# Editing a nanobody against the ClpS adaptor

The surface covered by this nanobody was a group of helices and an adjoining loop on ClpS, the ATP-dependent Clp protease adaptor from a Bacteroidales bacterium. It mixed aromatic and aliphatic side chains with polar groups available for hydrogen bonding.

Target sequence: MKTSPKKQENIHISNRTEHCLILHNDSKNTFEFIIESLVDLCHHDPYQASQCALIAHYKGKCDIKKGMLEDLELLVKSFNKRGIVVTIE

Starting nanobody: QVQLVESGGGLVQAGGSLRLSCVVSGSSFSLHTYGWYRQAPGKQRELVAAITSGGYTFYVDSVKGRFTISKDNAKKTVYLQMNSLKPEDTADYFCNLILRIDADSGVWGQGTQVTVSS

All structures and outcomes here came from computer prediction, and none was measured in a lab. Residues are numbered sequentially along each chain, without an antibody numbering scheme. Each step was compared with the parent sequence, meaning the best design up to that point.

## CDR2 and the neighboring loops

The first edit was A50V in CDR2, where the binder's alanine rested against target Leu54. The variant was predicted to bind more weakly. It could not be placed reliably on the target, perhaps because the spot had room for a methyl group but not for a branched side chain.

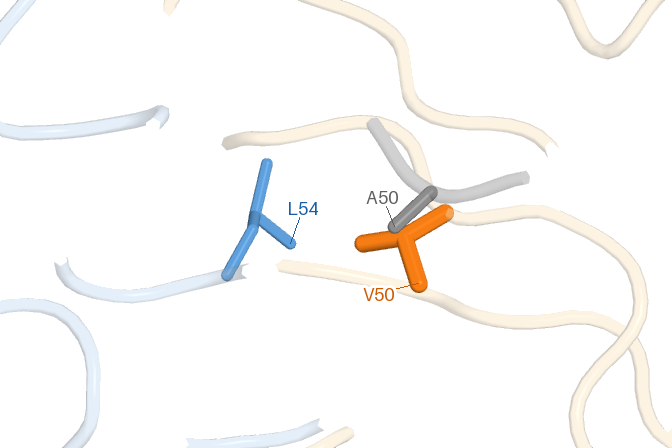
A50V beside target Leu54, with the old side chain in gray, the new one in orange and the target in blue. Throughout, dashed lines are the polar contacts of just the one model drawn; some don't hold up in repeat predictions, and the text doesn't count them.

R100W replaced a CDR3 arginine that lay along target Ser27 and Lys28. This edit was computed to be unfavorable, and the complex became uncertain. A flexible, charged side chain probably suited that polar loop better than a rigid indole did.

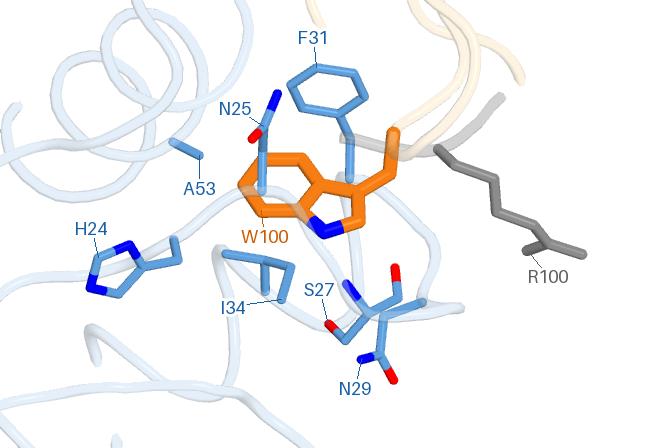
R100W near target Asn25, Ser27, Asn29 and Phe31.

Next came T57I, at a CDR2 residue whose backbone hydrogen-bonded to target Gln51. Predicted binding weakened, with no dependable binding geometry. Isoleucine has the same backbone groups as threonine, so the original contact did not explain the loss.

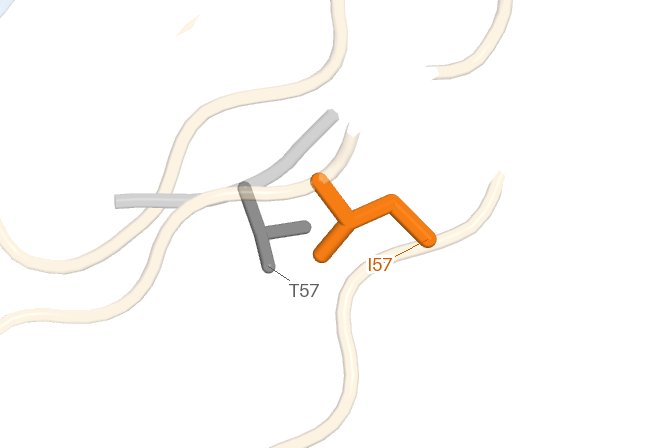
T57I, with no target residue close enough to be drawn.

One step combined H32Q and F58L. The binder's His32, in CDR1, only grazed target Glu32, while its Phe58, in CDR2, pressed against target Leu54, Ile55 and Tyr58. The pair was computed to be unfavorable and left the docking unresolved. Removing a broad ring from a hydrophobic patch was a plausible cause, although neither edit was tested alone.

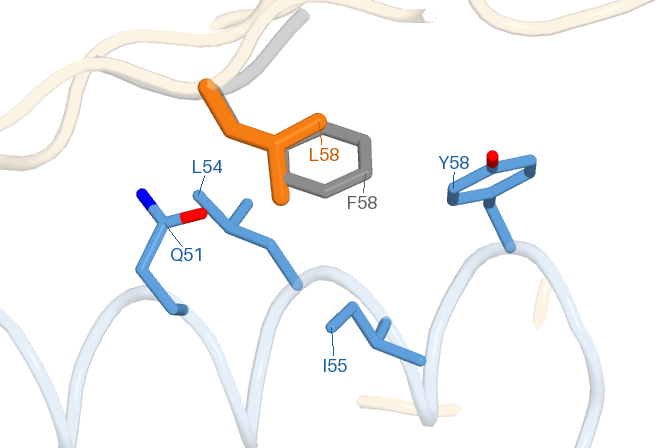
F58L with target Gln51, Leu54, Ile55 and Tyr58.

Y56L changed the CDR2 tyrosine that leaned on target Pro46 and Tyr47. Weaker binding was predicted, and no reliable arrangement emerged. Aromatic rings sit well against proline and other rings, and leucine probably could not supply the same flat face.

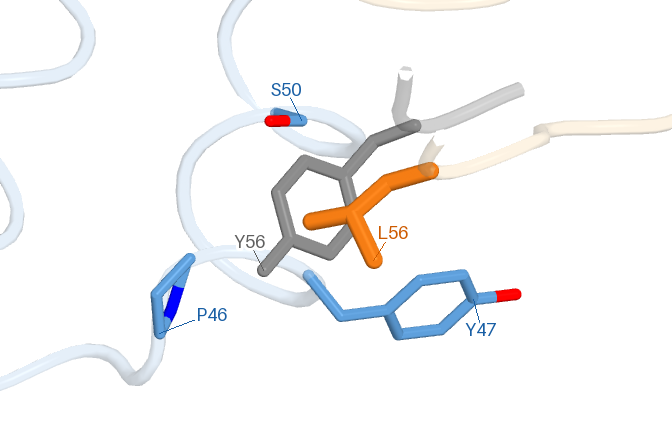
Y56L with target Pro46, Tyr47 and Ser50.

With T52K, the edit fell on a CDR2 threonine in faint contact with target Ile35, Ser50 and Leu54. It was computed to be unfavorable. The nanobody's placement became doubtful, possibly because a long, charged side chain was hard to accommodate among mostly nonpolar neighbors.

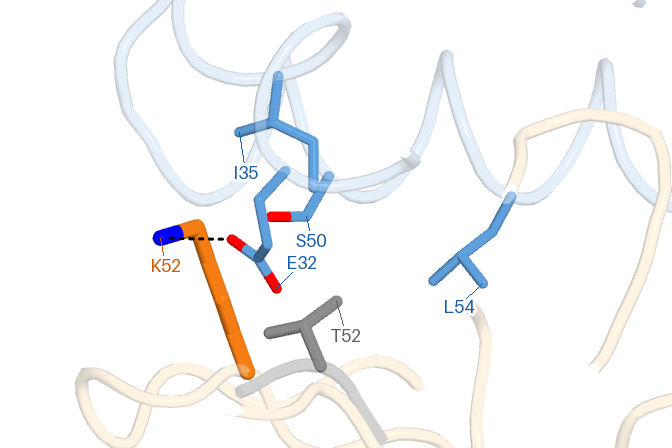
T52K with target Glu32, Ile35, Ser50 and Leu54.

## CDR1 and its surroundings

T33P and L99G were made together. The binder's Thr33, in CDR1, touched target Phe31 and hydrogen-bonded to Glu32, while its Leu99, in CDR3, brushed target Thr30 and Phe31. This variant was predicted to bind far more weakly and gave no trustworthy complex. Proline removes a hydroxyl and a backbone NH, and glycine loosens a loop, so either edit could have contributed.

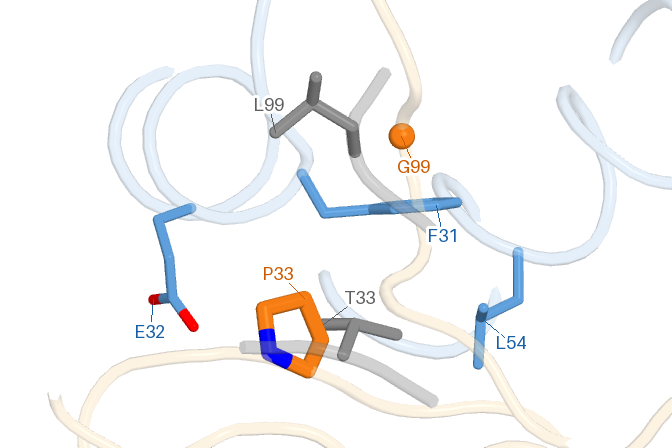
T33P and L99G near target Phe31, Glu32 and Leu54.

T33W then changed that threonine alone, at its contact with target Phe31 and Glu32. The computed effect was unfavorable, and the binding mode was left in doubt. The position seemed to suit a small side chain that could hydrogen-bond to the glutamate while fitting beside the ring.

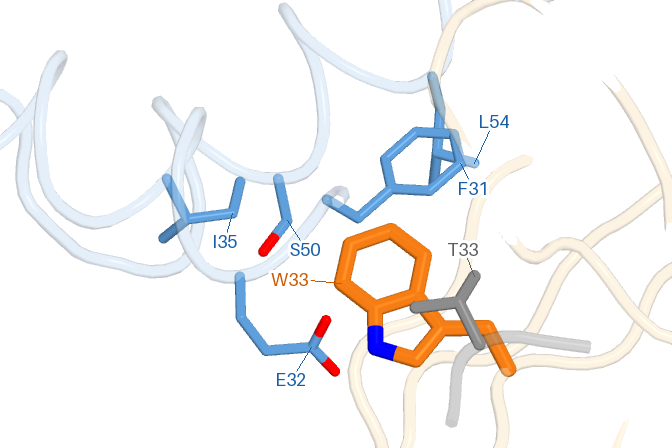
T33W with target Phe31, Glu32, Ile35, Ser50 and Leu54.

Another step paired H32N with Y56T, altering the binder's light touch on target Glu32 and its ring contact with target Pro46 and Tyr47. The result was predicted to bind more weakly, without a settled position on the target. That agreed with a need for an aromatic at binder position 56, though the histidine edit may also have mattered.

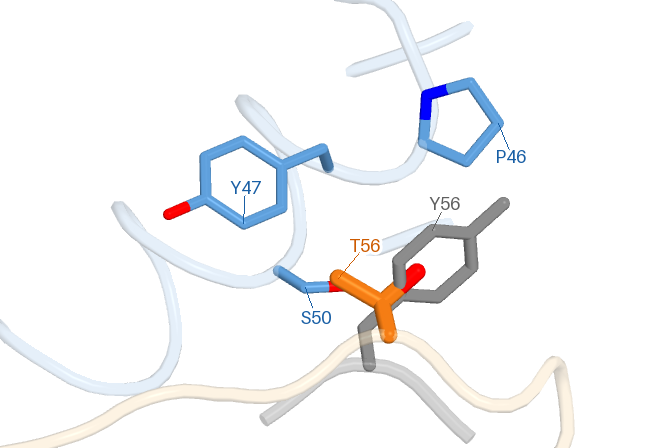
Y56T with target Pro46, Tyr47 and Ser50.

## The tip of CDR3

I101L changed an isoleucine nestled among target Asn25, Asp26, Phe31, Ala53, Ala56 and His57, with a backbone hydrogen bond to His57. The edit was predicted to tighten binding and became part of the parent sequence.

The leucine kept the His57 bond and the contacts with Asn25, Phe31 and Ala53. It gave up packing against Asp26 and Ala56, but reached target Leu23 and Ile34 and formed a backbone-to-backbone hydrogen bond with Asp26. Moving the branch point away from the backbone probably let the side chain settle deeper into this pocket.

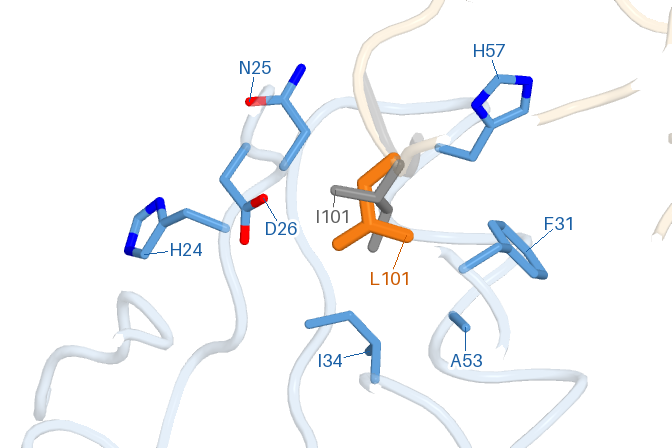
I101L among target Asn25, Asp26, Phe31, Ile34, Ala53 and His57.

A103H followed, at a CDR3 alanine that just skimmed target His57. Predicted binding stayed about level, so the edit was not kept. The histidine made only glancing contact with target Ser27 and His57, and binder Leu101 lost its backbone bond to target Asp26. The larger side chain apparently found little to hold.

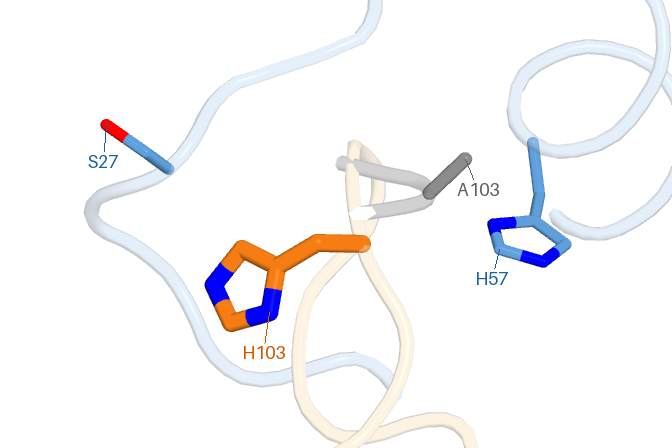
A103H with target Ser27 and His57.

## Around target Glu32 and along CDR3

L31P and T33F came as a pair in CDR1. The binder's Leu31 hardly reached target Glu32, whereas Thr33 lay against target Phe31 and now bonded to Glu32 through both backbone and side chain. Together they were computed to be strongly unfavorable, with no credible docking. Phenylalanine added bulk and lacked the hydroxyl, but the proline could also have distorted the loop.

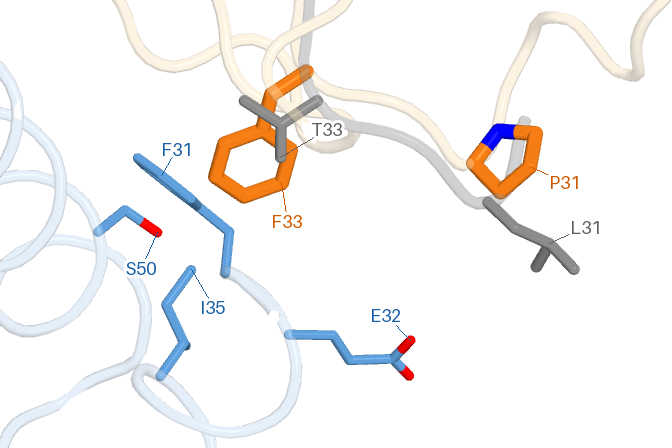
T33F and L31P near target Phe31, Glu32, Ile35 and Ser50.

S53M lengthened a CDR2 serine that had marginal contact with target Glu32. It made no real difference to predicted binding and was set aside. The methionine did rest against Glu32, but nonpolar contact with a charged residue was probably worth little.

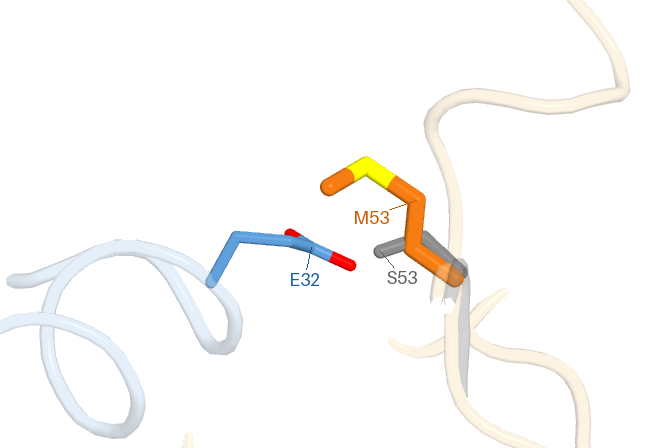
S53M beside target Glu32.

S53R was then combined with L101M. The binder's serine again only skirted target Glu32, while its leucine filled the pocket of target Leu23, Asn25, Phe31, Ile34 and Ala53. The computed effect was roughly neutral, and the parent sequence stood.

The arginine lay against Glu32 without forming a salt bridge. The methionine kept both backbone bonds and traded target Leu23 for Asp26 and Ala56, while binder Phe58 lost contact with target Tyr58. The pocket seemed to tolerate another flexible hydrophobic residue, though the two edits might have offset each other.

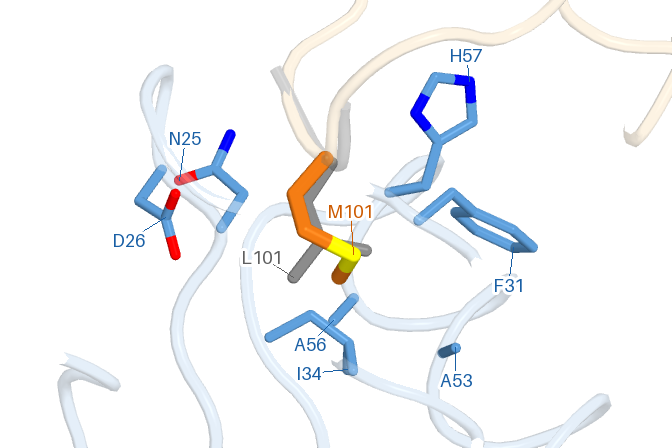
L101M among target Asn25, Asp26, Phe31, Ile34, Ala53, Ala56 and His57.

L31R and A103S altered two peripheral binder residues, which had slight contact with target Glu32 and His57, respectively. The pair was predicted to bind more tightly, and both edits were carried forward.

The arginine still only grazed Glu32, and the serine had no lasting target contact. Elsewhere, binder Leu101 gained contact with target Ala56, and binder Asp102 with target Asn25. A small shift in CDR3 or attraction to the glutamate might have helped, but the edited residues' own contacts did not explain the gain, and neither could be credited alone.

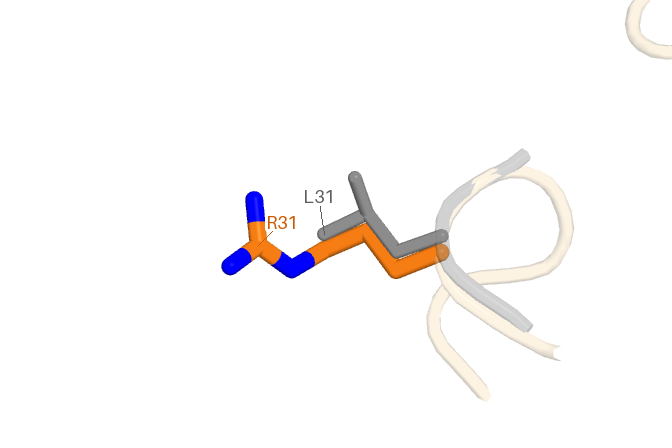
L31R, with no target residue near enough to be drawn.

I98M changed a CDR3 isoleucine set against target Phe31 and His57. This edit was computed to be favorable and joined the parent sequence.

The methionine touched the same rings, while its neighbors rearranged. Binder Arg100 moved its hydrogen bond from the backbone of target Ser27 to that of Lys28. Binder Leu101 gained a backbone-to-backbone bond with target Asn29 and lost contact with Ala56. An unbranched side chain may have let CDR3 align better with the target loop.

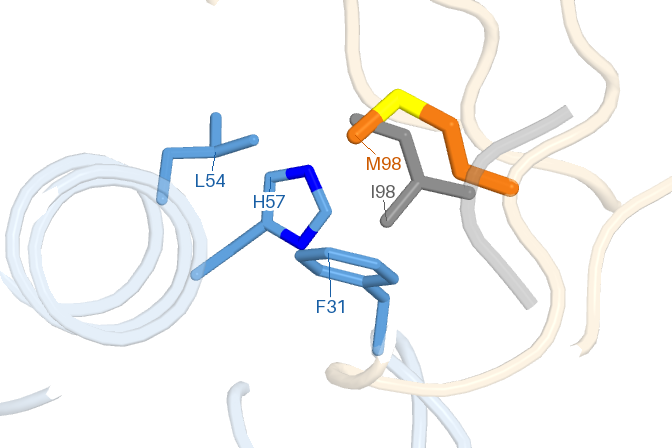
I98M with target Phe31, Leu54 and His57.

T33R was paired with D102L. The binder's threonine touched target Phe31 and hydrogen-bonded to Glu32, while its aspartate lay against target Asp26 and Ser27, bonded backbone to backbone with Asp26. Much weaker binding was predicted, and both edits were dropped.

The arginine kept the Phe31 contact, formed a salt bridge with Glu32 and hydrogen-bonded to target Ser50. The leucine touched target Asn25, Asp26 and Ser27 but lost the backbone bond. Binder Thr52, Met98 and Arg100 also lost contact with target Ile35, His57 and Ser27, respectively. The salt bridge apparently could not offset this wider loosening, which either edit might have caused.

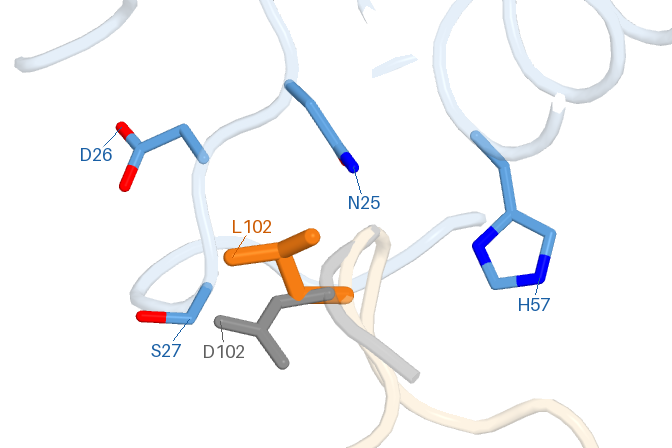
D102L with target Asn25, Asp26, Ser27 and His57.

## The whole interface

The best design carried L31R, I98M, I101L and A103S. It was predicted to bind far more tightly than the starting nanobody, with a confidently modelled interface.

Final nanobody: QVQLVESGGGLVQAGGSLRLSCVVSGSSFSRHTYGWYRQAPGKQRELVAAITSGGYTFYVDSVKGRFTISKDNAKKTVYLQMNSLKPEDTADYFCNLMLRLDSDSGVWGQGTQVTVSS

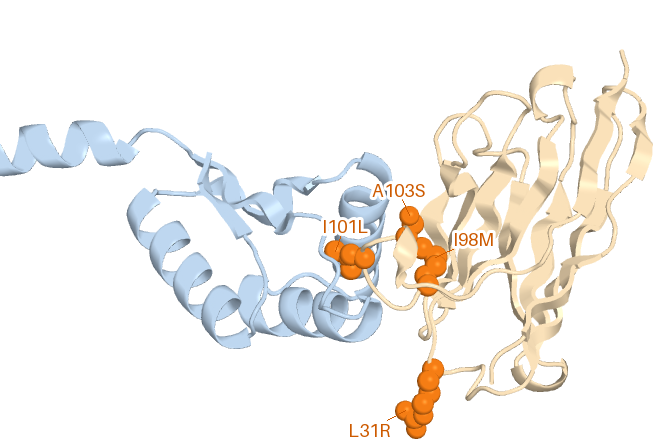
The final complex, with the target in pale blue, the binder in pale orange and the changed side chains as orange spheres.

For this target, the predictions favored flexible hydrophobic residues in CDR3: Met98 against target Phe31 and His57, and Leu101 beside target Asn25, Phe31 and Ile34. Both did better than isoleucine. Around them, binder residues 99 to 102 made hydrogen bonds to the target's backbone, with Arg100 and Asp102 facing its polar loop.

On the helices, the predictions favored small residues at binder positions 33, 50 and 52, especially Thr33 with its bonds to target Glu32. They also supported keeping Thr57, aromatic Tyr56 against target Pro46 and Tyr47, and probably Phe58 against target Leu54, Ile55 and Tyr58. Framework Tyr37 bonded to target His57, and framework Leu47 and Val60 covered target Tyr58, but none of these was varied.

The changes to avoid, by these predictions, were enlarging the small residues, removing the CDR2 rings and putting tryptophan at binder position 100. Variants with proline in CDR1 also fared badly, though always alongside another edit. Larger side chains at binder positions 53 and 103 brought no computed benefit.